Designing a nanobody against a glutaredoxin domain-containing protein

The starting design is a nanobody that rests its CDR2 and CDR3 loops against a glutaredoxin domain-containing protein from Planococcus antarcticus. All structures and outcomes here are computed rather than measured, so read every effect on binding as a prediction.

Target sequence: MKISVYTQTGCGPCKLFKMWLRVEEILYEEKNISENKDYLEEFLAFKAKGVPFTLIEEEGHQTQYVGATSTLKNELRRRKEAKQPKL

Starting nanobody: QVQLVESGGGSVQAGGSLRLSCAASGSTSSIKIMGWFRQAPGKEREGVAALYTGFGIAYYANSVKGRFTVSLDNAKNTVYLQMNSLKPEDTALYYCAAAREYTSSSLSPSIYAYWGQGTQVTVSA

Predicted complex (target, then binder):
Amino acid sequence: MKISVYTQTGCGPCKLFKMWLRVEEILYEEKNISENKDYLEEFLAFKAKGVPFTLIEEEGHQTQYVGATSTLKNELRRRKEAKQPKL
Amino acid sequence: QVQLVESGGGSVQAGGSLRLSCAASGSTSSIKIMGWFRQAPGKEREGVAALYTGFGIAYYANSVKGRFTVSLDNAKNTVYLQMNSLKPEDTALYYCAAAREYTSSSLSPSIYAYWGQGTQVTVSA
């Protein structure tokens, strides 16, 4: 499972979501679209409506979330727990 | 806060060109997207062009692609709209707008927090 979080500089919700991910021990790659043209172009190509924008890639499937919603957080916890029973 | 002042509007014949200017002042370093909008009488305001200021990425409405060009002069904090091959259908009040958050919906007026007062463009047949 690969998690990418697109952020921008000065984004309060992004900062809070990154803190939540750290507390939950969920690994992710931050892609700051203010600092990298390729990340901005990826964000625009996904037609993302805002930041934080989360891309979950697992077993050839992509799922996209706009915002740090309870739906996203519940899904991330569910996927994290599903992987733990395998090990 | 951000203030926006448009200029450069006027009257031209079809096929002519105009260059609109939008001077930004105030907290301009926070601006992520500059947009151009227009509103003709009896119609809703529509997105014309948008510029993602950090890297100069531009988007255009299909109706103006190839005719209009948006650009930025960072030293003057000024965004331009070069309008070529003008048509009577381009007649409208043109607005400059600014947003502080990135979104792919850059031609939607709802994502913009700051607006100018508008400059009139009239294109006669």

Numbering is sequential along each chain, with no antibody scheme. In CDR2, the binder's Y52, F55 and I57 cover a largely helical target patch made of S34, N36, K37, L40, E41 and L44. In CDR3, binder Y102 lies against target Q8, I33, L40 and F43, while T103, S104 and S105 hydrogen-bond to the target loop from K47 to K49. Each candidate is built from, and compared with, the best design so far, called the working design.

What happens with Y to D at position 102 and T to S at position 103 of the binder?

Prediction: The candidate ranks far worse and is dropped. Binder Y102 has a mostly hydrophobic seat on target I33, L40 and F43, and T103 bonds to the target's K49 backbone. A short, charged aspartate probably suits that seat poorly, but the candidate has no reliable pose, and the two effects cannot be separated.

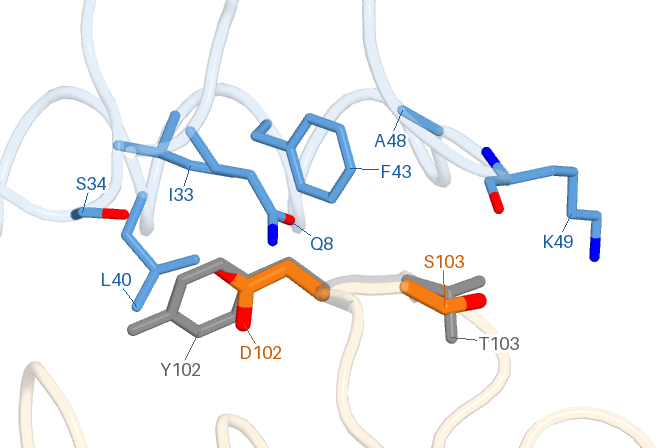
Y to D at position 102 and T to S at position 103, overlaid on the earlier pose, with old side chains gray, new ones orange and target residues, including I33, F43 and K49, blue. Here and below, any dashes link polar atoms that lie close in one sampled model; the text goes by what most predictions agree on, which may be fewer bonds.

How does the binder fare with Y to I at position 52 and E to Y at position 101?

Prediction: Predicted affinity decreases sharply, and the working design stays. Binder Y52 leans on target L44, whereas E101 only grazes target Q8. Isoleucine may lack the reach of the ring, or the new tyrosine may disturb CDR3; the binder's placement is too uncertain to tell.

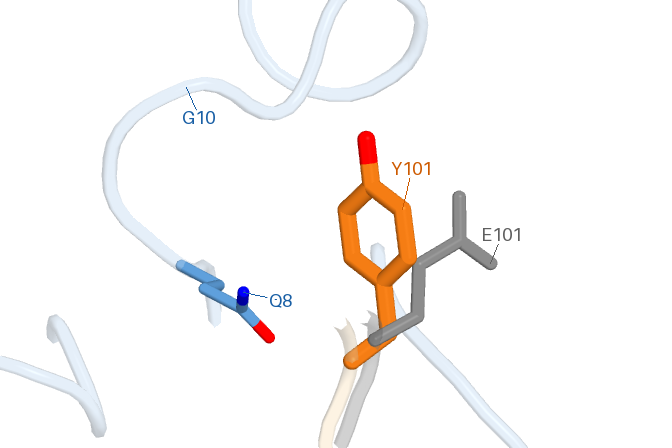
E to Y at position 101, with target Q8 and G10.

What follows from I to F at position 57 and S to E at position 104?

Prediction: This pair is predicted to destabilize the complex greatly and is discarded. Binder I57 sits on target K37, L40 and E41, and S104 hydrogen-bonds to the backbone of target K47 and A48. No dependable pose emerges, but glutamate is plausibly too long to make the bonds serine makes.

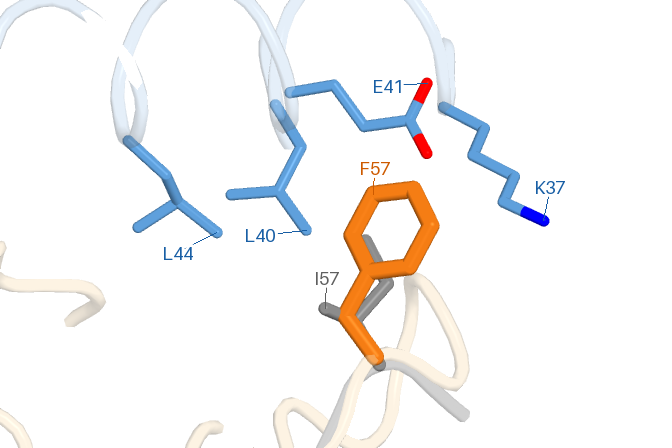
I to F at position 57, overlaid on the earlier pose beside target K37, L40, E41 and L44.

What about I to Y at position 57 with S to G at position 104?

Prediction: Predicted affinity is much lower, so neither replacement is kept. Glycine has no hydroxyl to offer the target's K47 and A48 backbone, and tyrosine may crowd the helix where binder I57 sits. Both ideas are inferences, since the new contacts cannot be modelled with confidence.

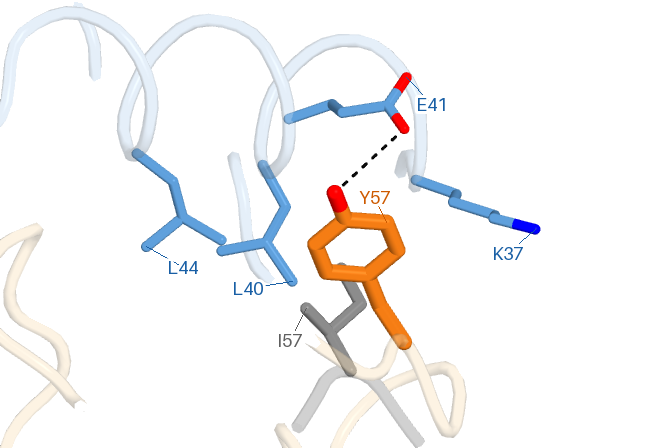
I to Y at position 57, with target K37, L40, E41 and L44.

How do S to T at position 104 and S to D at position 108 affect the complex?

Prediction: The modelled interface deteriorates severely, and the starting design remains in place. Threonine keeps a hydroxyl, but its extra methyl group may not fit so near the target's K47 and A48. Binder S108 has no lasting target contact, though a charge there could alter CDR3. There is no trustworthy pose to settle the matter.

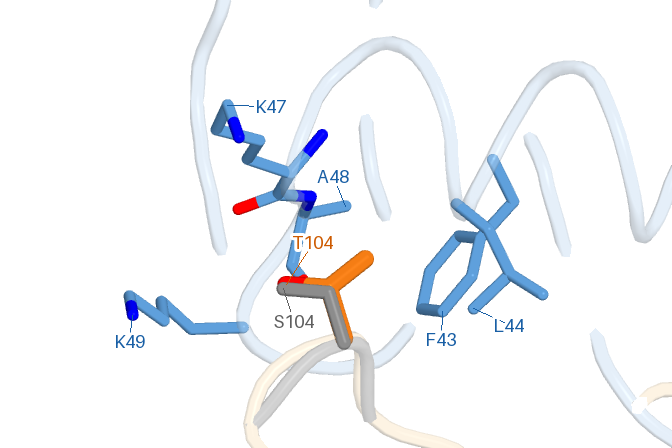
S to T at position 104, overlaid on the earlier pose near target K47, A48 and K49.

What comes of G to R at position 54 and T to E at position 103?

Prediction: Expected affinity decreases steeply, and the candidate is set aside. Binder G54 makes no consistent contact, while T103 bonds to the backbone of target K49. Glutamate may forfeit that short-range bond despite the lysine's attractive charge. With the pose unresolved, arginine could also be responsible.

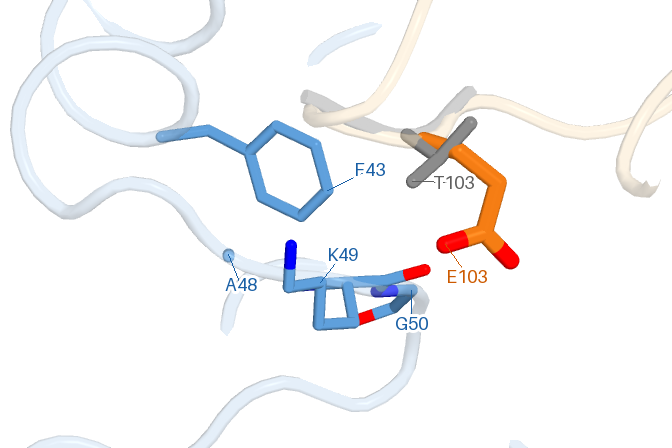
T to E at position 103, overlaid on the earlier pose near target A48, K49 and G50.

What happens with F to Y at position 55 and S to D at position 105?

Prediction: Predicted affinity increases, and this candidate becomes the working design. Like the old ring, binder Y55 lies against target N36, K37 and L40, and it adds hydrogen bonds to the backbone of I33, S34 and N36. Binder D105 exchanges serine's hydrogen bond to target K49 for packing and a salt bridge. Nearby, binder Y52 gains contact with target L40, while I57 loses target E41. The added hydroxyl and the complementary charge may both help, in unknown shares.

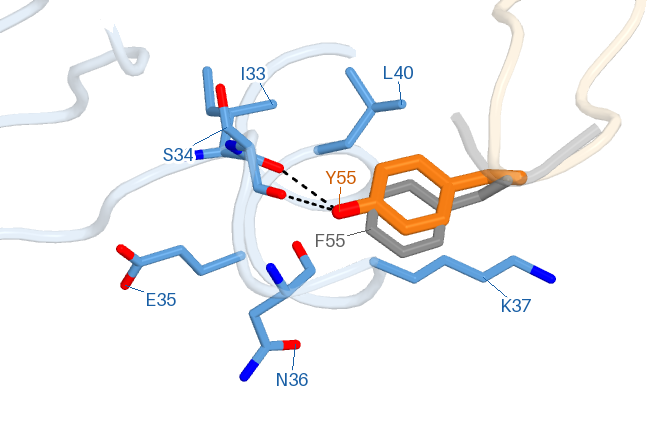
F to Y at position 55, with target I33 through K37 and L40.

Where do Y to F at position 59 and T to V at position 103 leave the design?

Prediction: It ranks far worse, and both replacements are rejected. Binder Y59 only brushes target L44. Valine resembles threonine in shape, but its side chain cannot hydrogen-bond to the target's K49 backbone. That loss seems the likelier cause, although no reliable pose confirms it.

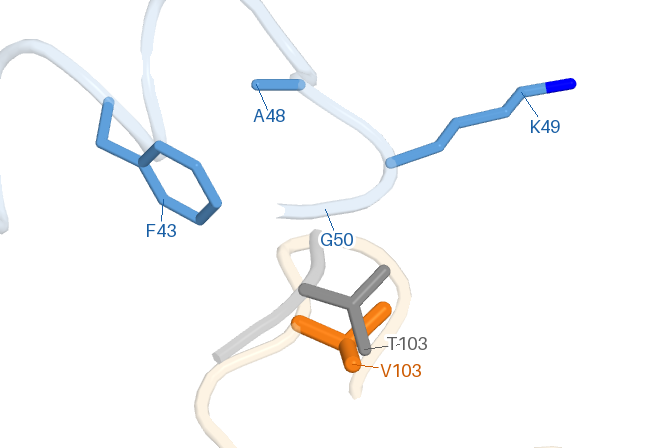
T to V at position 103, with target F43, A48, K49 and G50.

What is the effect of I to P at position 57 and D to N at position 105?

Prediction: Computed affinity is far lower, leaving the working design unchanged. Neutral asparagine cannot keep the salt bridge to target K49. Proline restricts the backbone and may distort CDR2 where binder I57 meets target K37, L40 and L44. Either could explain why the candidate finds no convincing placement.

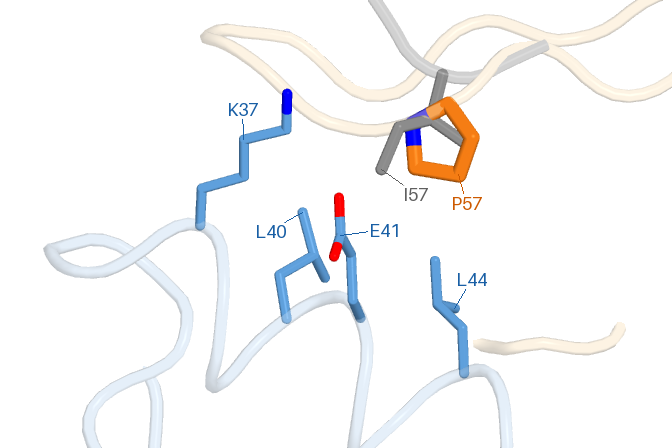
I to P at position 57, with target K37, L40, E41 and L44.

How does the binder respond to I to T at position 57 and Y to N at position 59?

Prediction: Predicted affinity is essentially unchanged, and the working design is retained. Binder T57 only skims the helix that isoleucine rests on, N59 loses the faint contact with target L44, and S104 picks up packing against L44. Close packing at position 57 therefore appears dispensable, at least in this combination.

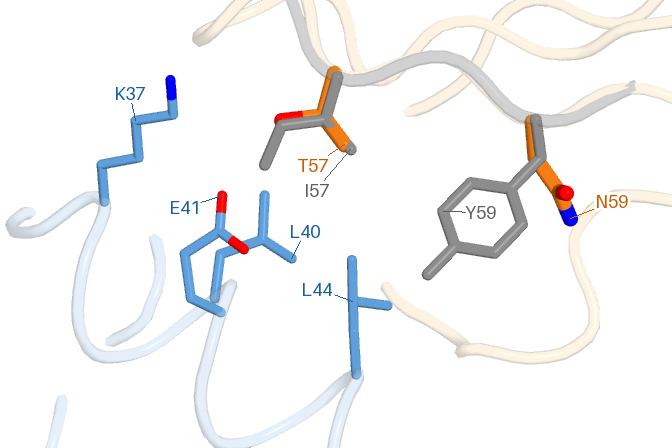
I to T at position 57 and Y to N at position 59, with target K37, L40, E41 and L44.

What follows from G to Q at position 54 and Y to R at position 59?

Prediction: The modelled interface improves, and both replacements carry forward. Where glycine has no stable contact, binder Q54 reaches target S34, resting against it and hydrogen-bonding to its backbone. R59, like the tyrosine before it, hardly meets target L44. The contacts point to glutamine's length and polar tip, though no candidate tests it alone.

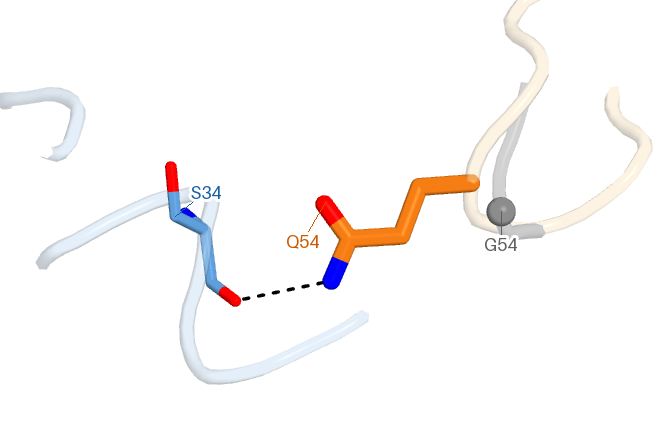
G to Q at position 54, with target S34.

What about R to K at position 59 with D to G at position 105?

Prediction: Together they are predicted to destabilize the complex severely, and neither is adopted. Lysine preserves the charge at a marginal contact, whereas glycine removes the salt bridge to target K49 and may loosen CDR3. That makes glycine the stronger suspect, with no credible pose to check against.

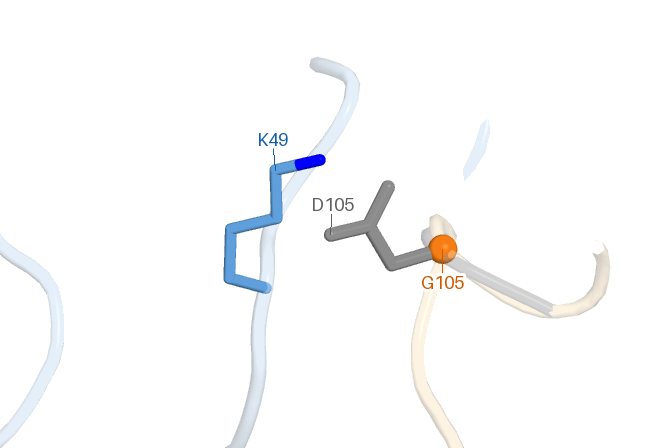
D to G at position 105, with target K49.

How do T to Y at position 103 and D to Q at position 105 perform?

Prediction: The candidate ranks far worse and is dropped. Both old binder residues engage target K49, T103 through a backbone hydrogen bond and D105 through charge. A bulky ring and a neutral amide probably cannot reproduce that arrangement, and the new pose remains undetermined.

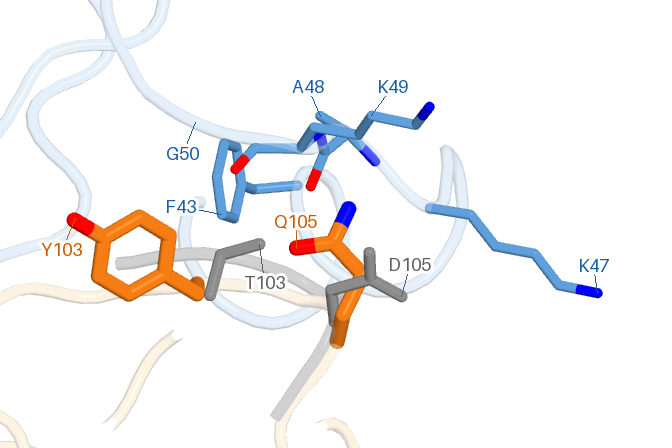
T to Y at position 103 and D to Q at position 105, with target F43 and K47 through G50.

What comes of K to S at position 32 and R to S at position 100?

Prediction: Predicted affinity is higher, and both serines enter the working design. In CDR1, binder K32 grazes target Q8 and S34, and S32 grazes only Q8. Position 100 keeps its backbone hydrogen bond to Q8. These contacts do not explain the gain. Removing long, positive side chains might ease repulsion from a lysine-bearing surface, but that is conjecture.

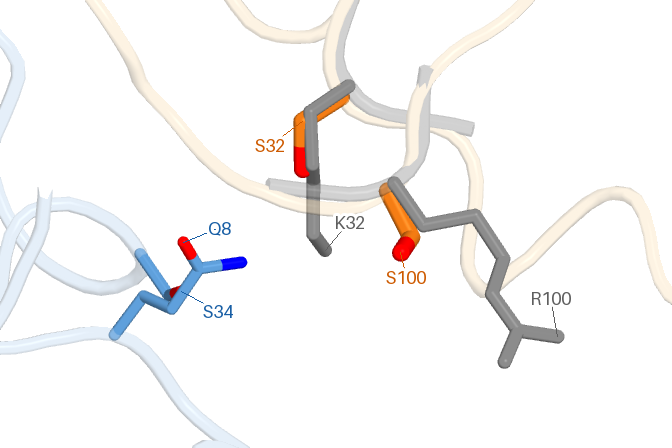
R to S at position 100 and K to S at position 32, with target Q8 and S34.

What is the effect of Y to F at position 55 and S to T at position 100?

Prediction: Modelled affinity decreases, so the working design stands. By now binder Y55 hydrogen-bonds to the backbone of target I33, N36 and K37. Phenylalanine loses those bonds and the L40 contact, lying along S34 through K37 instead. Binder Y52 also loses its packing on target L40, and Q54 its packing on S34. Since T100 keeps the backbone bond to target Q8, the missing tyrosine hydroxyl is the likelier cause.

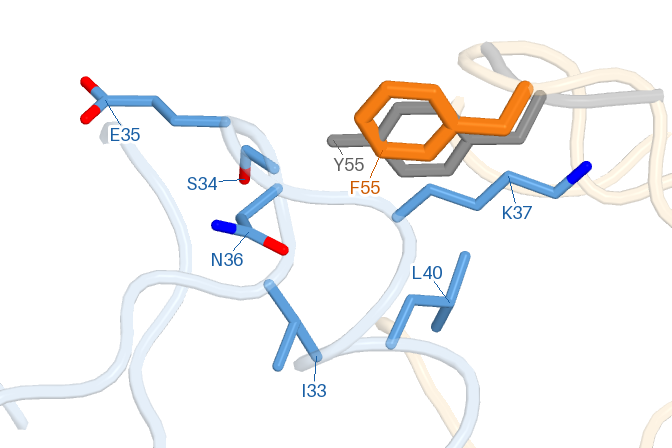
Y to F at position 55, with target I33 through K37 and L40.

How does the design fare with Y to G at position 55 and S to L at position 104?

Prediction: The modelled interface deteriorates drastically, and the candidate is discarded. Glycine removes the ring that covers target N36, K37 and L40, along with its hydroxyl. Leucine puts nonpolar bulk where serine bonds to the target's K47 and A48 backbone. Both binder loops probably suffer, though no firm pose shows how.

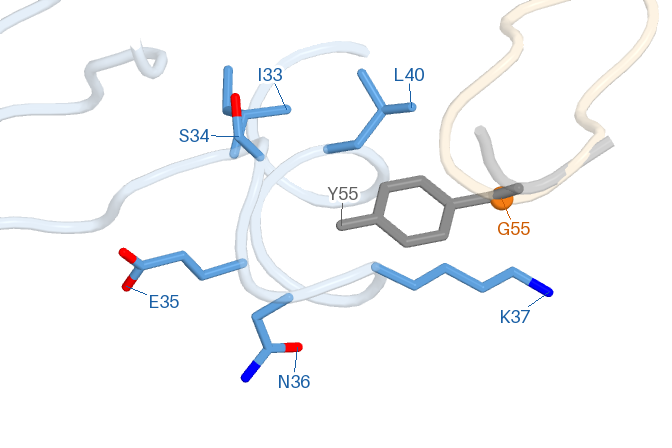
Y to G at position 55, overlaid on the earlier pose beside target I33 through K37 and L40.

The best design overall carries S32, Q54, Y55, R59, S100 and D105. It ranks far better than the start, and its interface is predicted with confidence.

Final nanobody: QVQLVESGGGSVQAGGSLRLSCAASGSTSSISIMGWFRQAPGKEREGVAALYTQYGIARYANSVKGRFTVSLDNAKNTVYLQMNSLKPEDTALYYCAAASEYTSDSLSPSIYAYWGQGTQVTVSA

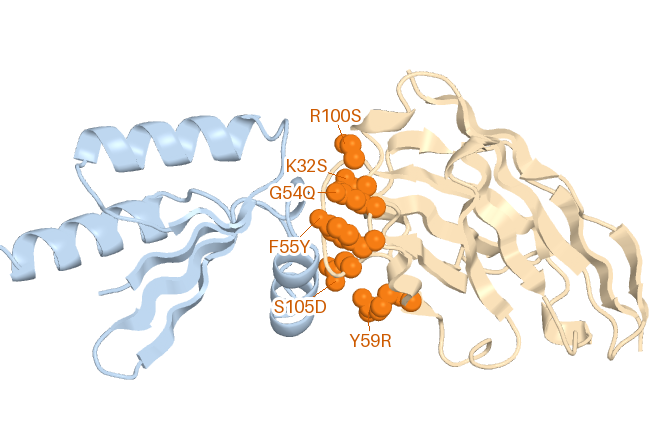
The whole final complex, with the target pale blue, the binder pale orange and side chains that differ from the start as orange spheres.

Against this target, the predictions favor a binder that covers the hydrophobic surface around L40 and hydrogen-bonds to the exposed backbone on either side. In CDR3, that means aromatic Y102 against target I33, L40 and F43, small hydroxyl-bearing T103 and S104 along the target's K47 to K49 backbone, and negative D105 beside K49. Binder position 100 bonds to target Q8 through its backbone, and serine suffices there.

In CDR2, the predictions favor Y52 over target L40 and L44, a long polar Q54 reaching S34, and tyrosine at position 55 for both its ring and its hydroxyl. Binder positions 57 and 59 allow some latitude, although candidates with an aromatic residue or proline at 57 rank far worse.

Because replacements come in pairs, these individual roles remain inferences. The pattern argues against stripping the rings from binder positions 52, 55 or 102, removing the charge at 105, or altering T103 and S104, where even conservative replacements appear only in candidates with much lower predicted affinity.